The target is the bacterial endoribonuclease YbeY: MEKNKIHINCQIKNFDKTLVEMMKIAVKTTLARFNEKEHYSLSILICDDDKIKTLNATYRGISSPTDVLSFPTYERLPGTDELYLGDIAISFPTTIRQARENQHPVSQELSLLCIHGVLHLLGYDHETQEEESKMWALQNEILTALGMSTHVSGGLRA

The starting design was this minibinder: MIKEAEVKKDENGKKYLFVKFEDKNGKIFYYKVYEKDDEFMVEVYNGKGKLLLSGNDFPPLYLLLKKFKEYEILQ

In silico complex, binder last:
């Protein structure tokens, strides 16, 4: 519980607090597959399409919305044991649309985006087919550990 | 990575934290962190000094800047 610190900032009105708890579980399950002696910390912003489009344009030069952005930092916080991995931004409207397209609950889609974002903070990428396959396999293992379906009816997520 | 951090004063004598940050791809951002109405505000500039974002709610560096401000400005 105290080993990993997950800071969630939600800008969505009337956001379901059970989703916040599920996000924390998804992130902690992901982090548990890595160095158990590290005290990881990270932040997640849950926002609308306009906010994530602004972040995408500002930091990536891409003027379009997306489902998830990761901002790796990977620095020890001054005066603490914490290894700050960085920040993740997730568009909730896009999460809802992708959950509908993939025919699974919003909670599962949100968990997948959290897992994906954390793996990017940890240095995983999908620029090559080999990297993509490895990342995909790990995401599916984590979803299975969460008791969620590993059947994806649509394409790969970002 | 934080490359530079310095407490400065604006034209009204109010303190702010100035930070130069290099991301994993070598891209440079500048941050101005200050208090407004009992909240922290952050302005983000590109490497050429153009203001990109202003607010108190965007994620890159936010947690790190809060921790850094805690130790640097209170001294």
């Amino acid at each position: 519980m105290e080993k990993n610190k997950i800071h969630i900032n939600c800008q969505i009105k009337n956001f379901d607090k059970t989703l916040v708890e599920m996000m924390k579980i998804a992130v902690k399950t992901t982090l548990a597959r890595f160095n158990e002696k590290e005290h990881y910390s990270l932040s997640i912003l849950i926002c609308d399409d306009d906010k994530i489009k602004t972040l995408n344009a500002t930091y990536r030069g891409i003027s379009s919305p997306t489902d998830v952005l990761s901002f790796p930092t990977y620095e020890r916080l001054p005066g603490t044991d914490e290894l700050y991995l960085g920040d993740i931004a997730i568009s909730f409207p896009t999460t809802i649309r992708q959950a509908r397209e993939n025919q699974h609950p919003v909670s599962q889609e949100l968990s997948l985006l959290c897992i994906h974002g954390v793996l990017h903070l940890l240095g995983y990428d999908h620029e090559t087919q080999e990297e993509e396959s490895k990342m995909w396999a790990l995401q599916n293992e984590i979803l299975t550990a969460l008791g969620m379906s590993t059947h994806v009816s649509g394409g790969l997520r970002a | 990575m934080i490359k530079e951090a310095e407490v400065k004063k604006d034209e009204n004598g109010k303190k702010y934290l100035f930070v130069k940050f290099e991301d994993k791809n070598g891209k440079i951002f500048y941050y101005k962190v200050y208090e407004k109405d009992d909240e922290f505000m952050v302005e983000v500039y590109n490497g050429k000094g153009k203001l990109l974002l202003s607010g108190n709610d965007f994620p890159p560096l936010y947690l790190l800047l809060k921790k850094f401000k805690e130790y640097e400005i209170l001294q």

All structures and effects on binding described here came from prediction, not from laboratory measurement.

## Mutant 1

F29S/L52M/F58V/L61V replaced the binder's F29 and L52, which rested on target Y59 and T58 respectively, and F58 and L61, which only grazed the target. The complex was predicted to be far weaker than with the starting design. No reliable pose emerged. Losing the F29 ring may have hurt, but the changes could not be separated.

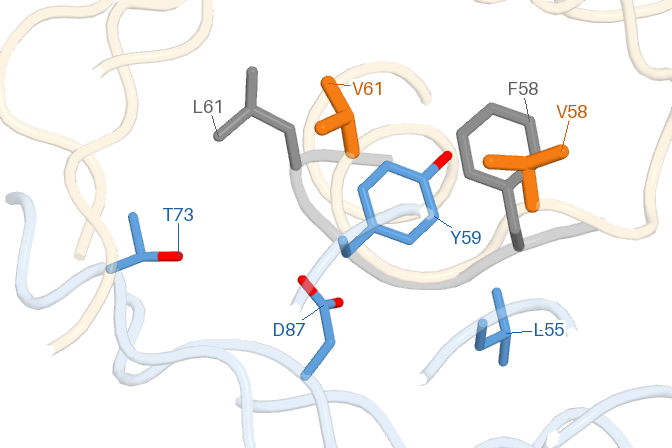
F58V and L61V near target L55, Y59 and D87, with old side chains gray, new ones orange and target residues blue. The close-ups each come from a single predicted structure, whose polar contacts are dashed; some don't hold up in repeat predictions, and the text doesn't count them.

## Mutant 2

L52Y/D57S/P59L/P60Q altered L52 and a binder loop. There, D57 made a salt bridge to target K51 and a hydrogen bond to Q11, P59 lay against target L55, F71 and D87, and P60 made glancing contact. The changes left the predicted hold far looser. The binder could not be placed confidently, perhaps because the loop had lost both a charge and its stiffening prolines.

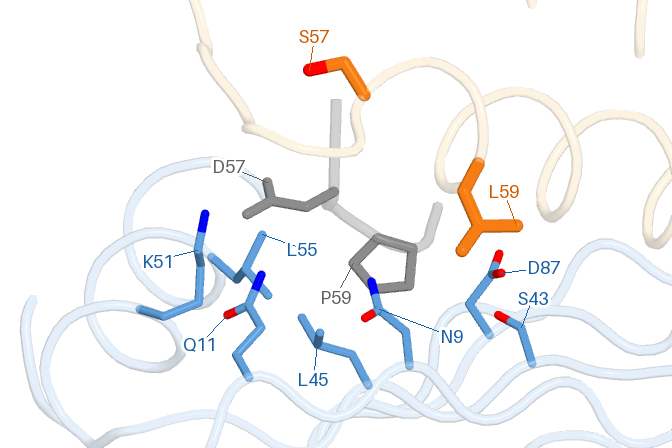
P59L and D57S, overlaid on the earlier pose, near target Q11, K51, L55 and D87.

## Mutant 3

M1R/K27L/V44G/K67A involved peripheral positions: M1 brushed target E75, K27 and V44 brushed target Y59, and K67 had no steady partner. The binder was expected to hold on much more loosely. Its pose was uncertain, and such light contacts did not explain why, although glycine may have destabilized the strand at 44.

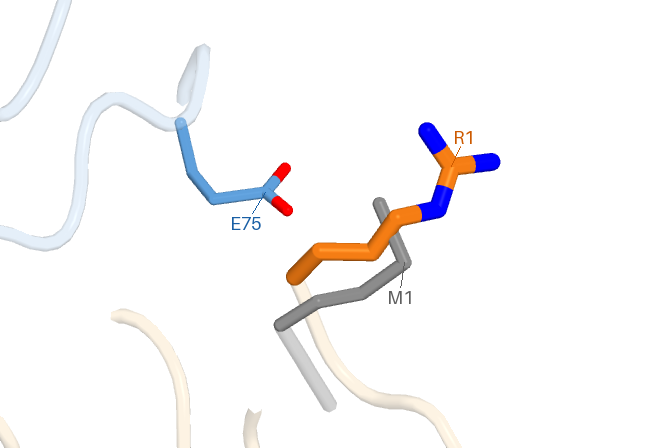
M1R beside target E75.

## Mutant 4

K24F/Y62R/K66M/K67Y replaced K24, which lay on target P72, and three binder helix residues without steady contacts. The complex was predicted to be tighter, and this became the best design so far.

F24 covered target P72, T73 and Y74. R62 hydrogen-bonded to target H7 and packed against it, L77 and Y84. M66 met target L77 and P78, Y67 also met P78, and the binder's L63 gained target E75 and L77. Burying more of this target loop under nonpolar side chains probably helped, though no single change could be credited.

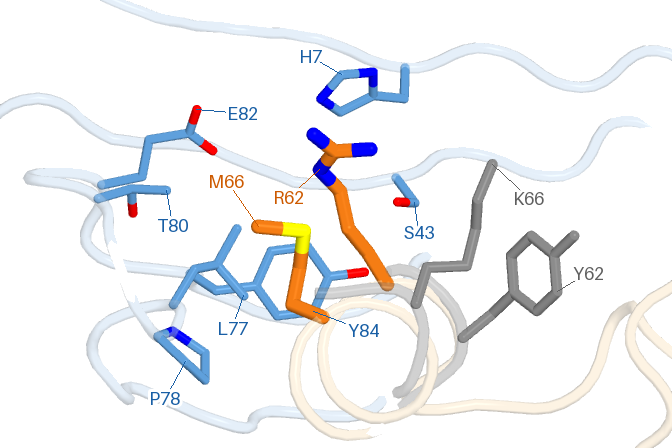
Y62R and K66M among target H7, L77, P78 and Y84.

## Mutant 5

L52I moved the branch point of a binder side chain that sat on target T58. It left the computed hold looser than that of the best design so far. Isoleucine still reached T58, but the binder's V44 slipped off target Y59, suggesting that branching near the backbone disturbed neighboring packing.

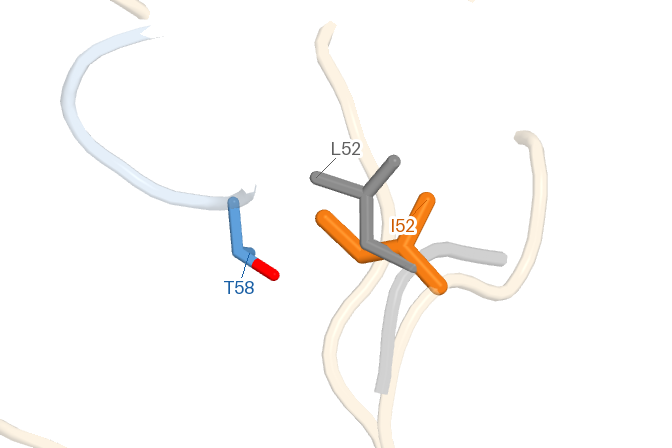
L52I against target T58.

## Mutant 6

F21N/D57T/R62E/L63Y replaced F21, barely in reach of target T73; D57, paired with target K51; R62, bonded to target H7; and L63, nestled among target T73, E75, L77 and Y84. The binder was predicted to hold on far more loosely. No dependable pose was found. Removing the salt bridge, reversing the charge at 62 and crowding position 63 were all plausible causes.

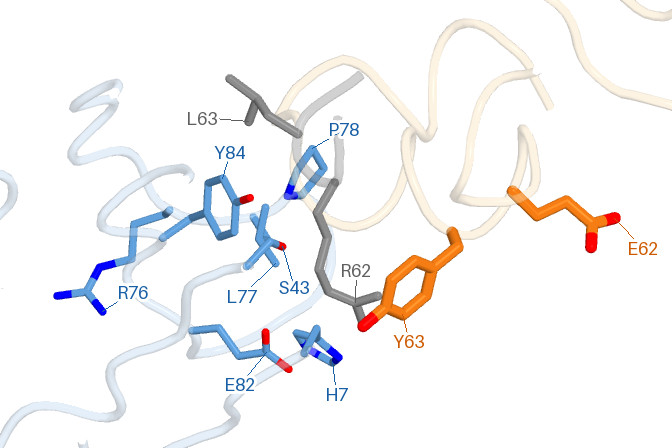
L63Y and R62E, overlaid on the earlier pose, near target H7, L77, E82 and Y84.

## Mutant 7

D57S alone removed the binder carboxylate that engaged target K51 and Q11. The modelled complex was far weaker. Serine hydrogen-bonded to both residues but could not form the salt bridge, so the negative charge seemed to be what mattered.

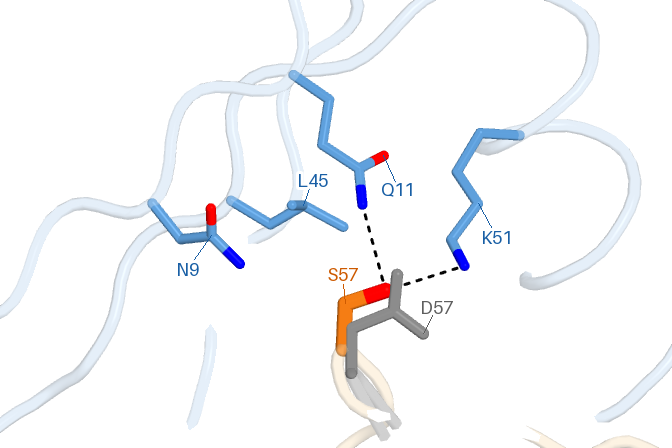
D57S beside target Q11 and K51.

## Mutant 8

F29W enlarged the binder ring lying on target Y59. It left the predicted hold about as it was and was not kept. Tryptophan touched both Y59 and T58 of the target, while the binder's V44 lost Y59, so the extra bulk apparently just redistributed the packing.

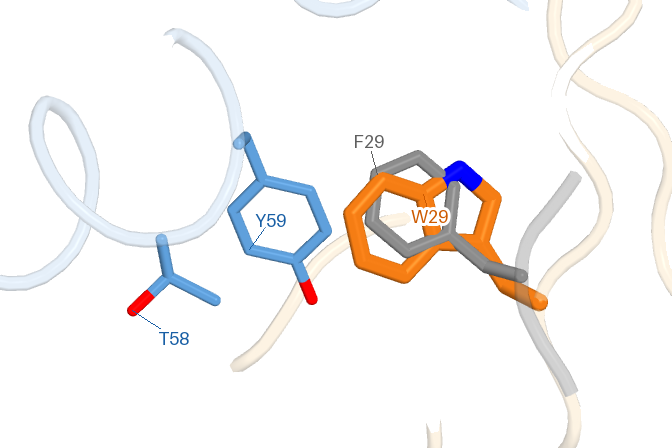
F29W against target T58 and Y59.

## Mutant 9

Y31V shortened a binder strand residue that only skimmed target Y59. The binder was expected to hold on much more loosely, and had no trustworthy pose. So slight a contact hardly explained this; the ring may have supported the binder's own fold.

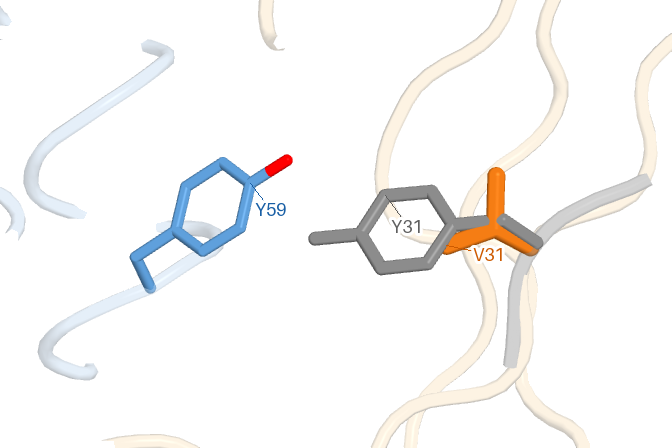
Y31V, overlaid on the earlier pose, near target Y59.

## Mutant 10

F68A trimmed a binder helix residue with no steady target contact. The complex was predicted to be far tighter, making this the best design so far. Alanine made no steady contact either, so the benefit was presumably indirect. It favors helices, and removing the ring may have let this one settle better.

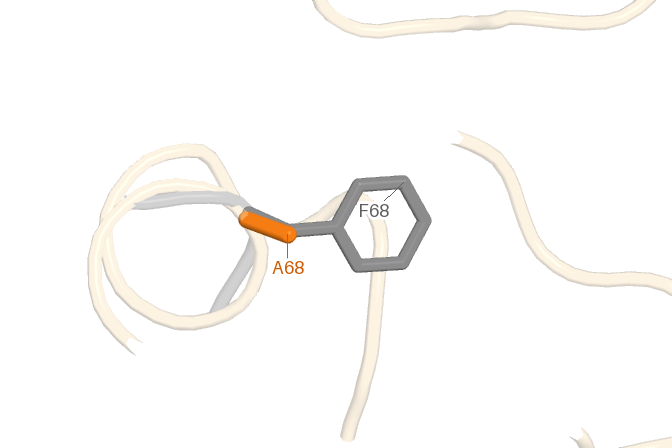
F68A, with no target residue close enough to draw.

## Mutant 11

F24L/V44L/D57Q/P60H replaced F24, on target P72 and T73, and D57, on target K51 and Q11, along with the lightly touching V44 and P60. The changes left the computed hold far looser.

L44 packed on target Y59 and H60 made a backbone hydrogen bond to target D87. However, L24 lost target T73, and Q57 had only a backbone hydrogen bond to target K51. As with D57S, the missing charge was a likely contributor.

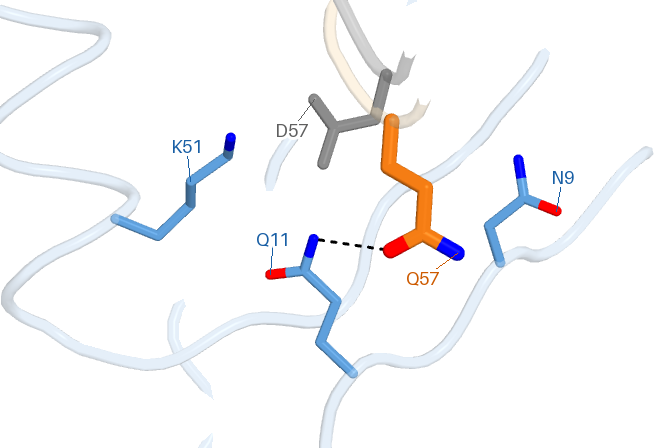
D57Q near target Q11 and K51.

## Mutant 12

R62N replaced the binder arginine that packed on target H7 and Y84, with a hydrogen bond to H7 and a backbone one to Y84. The binder was predicted to hold on far more loosely. Asparagine still touched both rings but traded those bonds for one to target S43. Arginine's reach, or its positive charge near target E82, probably suited the site better.

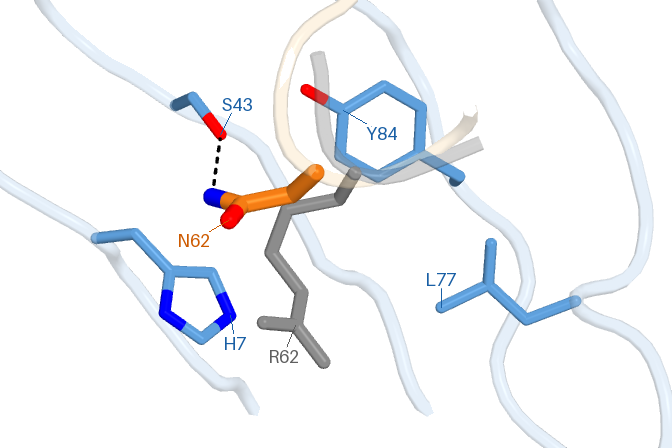
R62N among target H7, S43 and Y84.

## Mutant 13

L61G removed the side chain of a binder residue that made a backbone hydrogen bond to target D87. The modelled complex was about as tight as with the best design so far, and the change was not adopted here. Glycine scarcely touched D87, suggesting that both the bond and the leucine were dispensable.

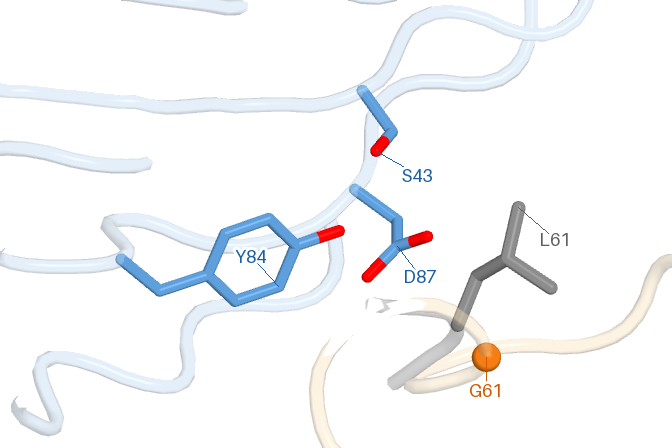
L61G near target S43, Y84 and D87.

## Mutant 14

I2V/F21L/F24I/L53F exchanged hydrophobic binder residues: I2 touched target E75, F21 grazed target T73, F24 covered target P72 and T73, and L53 sat on target T58. The changes left the predicted hold far looser.

V2 kept its contacts, but neither L21 nor I24 held target T73, and F53 shifted to target T54. Shape evidently mattered beyond hydrophobicity, though no one change could be blamed.

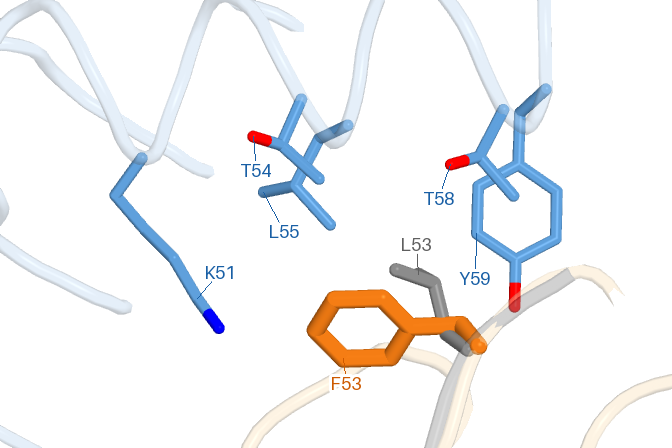
L53F near target T54, L55 and T58.

## Mutant 15

I2R/K27S/P60Y/L61Y replaced I2 and L61, which made backbone hydrogen bonds to target E75 and D87 respectively, and the marginal K27 and P60. The binder was expected to hold on more loosely.

Y60 packed on target Y59, F71 and T73 and made a backbone hydrogen bond to D87. But R2, S27 and Y61 had no steady partners, and the binder's L63 lost target L77. The new ring's contacts seemingly could not offset the losses.

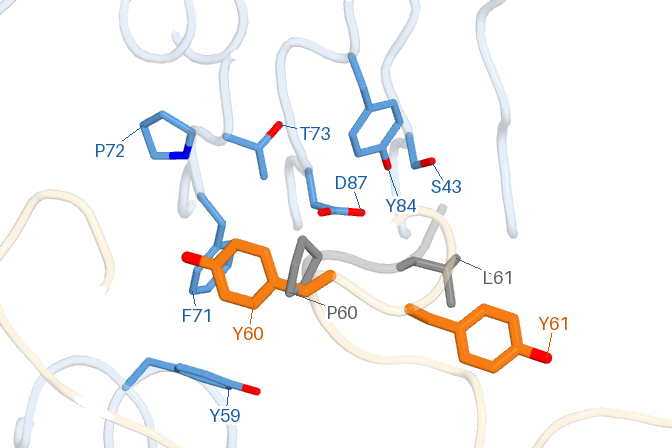
P60Y and L61Y near target Y59, F71, T73 and D87.

## Mutant 16

Y31F/P60A/L61I/R62L altered Y31, by now hydrogen-bonded to target Y59; P60 and L61, beside target D87; and R62, on target H7 and Y84. The complex was predicted to be far weaker, with no convincing pose. Given R62N, losing the arginine was a likely cause, and losing the Y31 hydroxyl may have added to it.

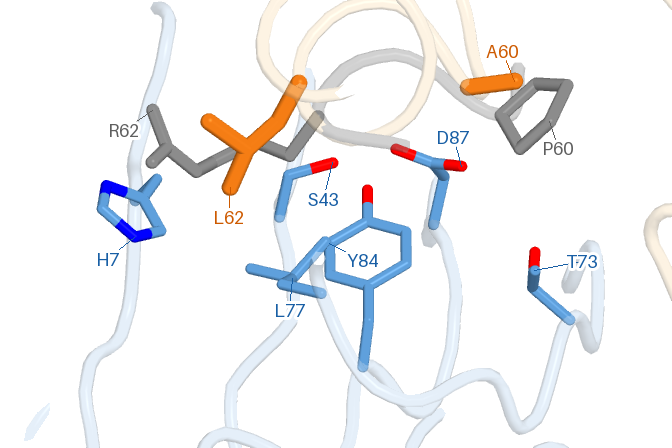
R62L and P60A near target H7, Y84 and D87.

## Mutant 17

F29K/L52F/L63F/E70M replaced binder residues that all packed on the target: F29 on Y59, L52 on T58, L63 on E75, L77 and Y84, and E70 on P78. The changes left the computed hold far looser and the pose unresolved. Losing the ring at 29 or forcing rings into the leucine sites could each have been responsible.

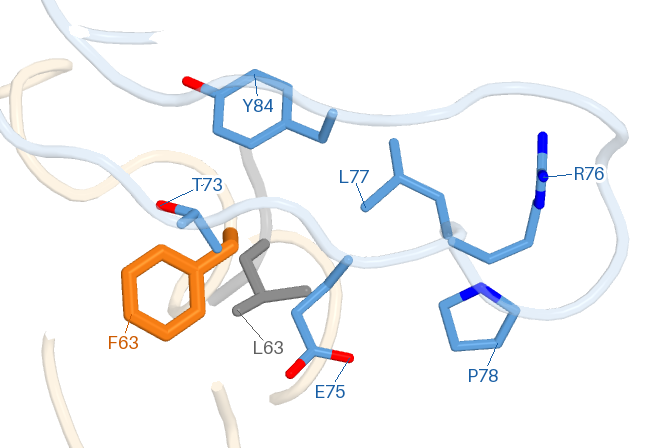
L63F among target E75, L77 and Y84.

## Mutant 18

K15E/V42M/L61G changed two binder strand residues without steady target contacts and again removed L61, whose backbone bonded to target D87. The binder was predicted to hold on more tightly, and the changes were kept.

E15 and M42 had no steady contacts either and G61 only grazed D87, but the binder's D57 gained a backbone hydrogen bond to target K51. Since L61G alone had been neutral, K15E or V42M probably contributed indirectly, perhaps in concert with it.

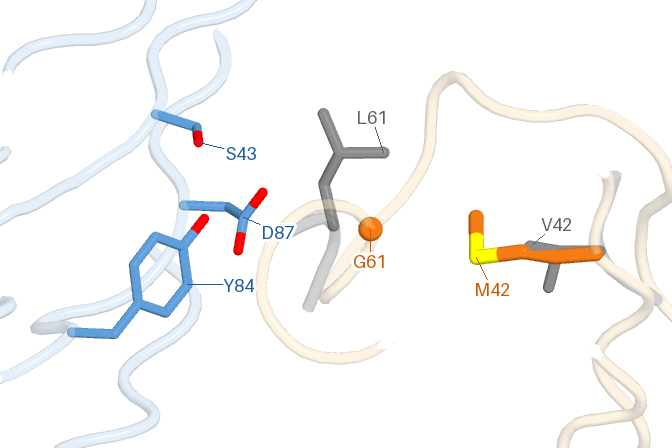
L61G and V42M, with target S43, Y84 and D87.

## The final design and what YbeY wants

The best design overall carried K15E/K24F/V42M/L61G/Y62R/K66M/K67Y/F68A and was predicted to bind far more tightly than the start, with a confidently modelled interface: MIKEAEVKKDENGKEYLFVKFEDFNGKIFYYKVYEKDDEFMMEVYNGKGKLLLSGNDFPPGRLLLMYAKEYEILQ

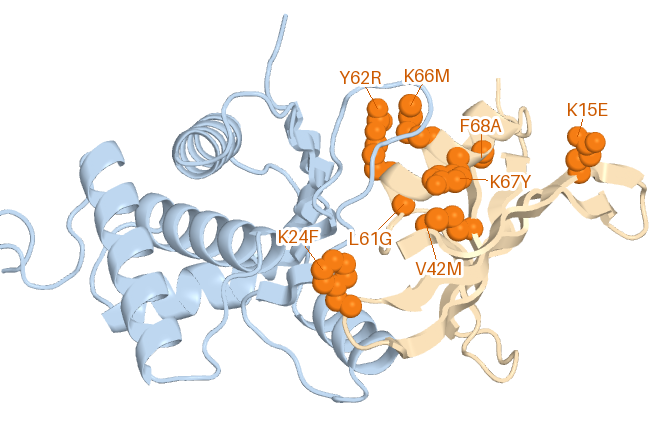
The final complex, with the target pale blue, the binder pale orange and the changed side chains as orange spheres.

Single changes gave the clearest guidance. The predictions favored a negative charge at binder position 57 facing target K51, and a long, basic arginine at 62 against target H7 and Y84. They preferred leucine to isoleucine at 52, on target T58, and tyrosine to valine at 31, beside target Y59. Either phenylalanine or tryptophan served at 29. Away from the target, alanine was much better than phenylalanine at 68.

Combined changes suggested, less firmly, covering the target's loop from P72 to P78 with an aromatic ring at binder position 24, leucine at 63 and largely nonpolar side chains at 66 and 67. They were also consistent with keeping the binder's I2 on target E75, L53 on T58, and P59 against Y59, F71 and D87. Above all, the predictions argued against neutralizing D57, shortening R62 or Y31, and assuming that a residue with little target contact is free to change.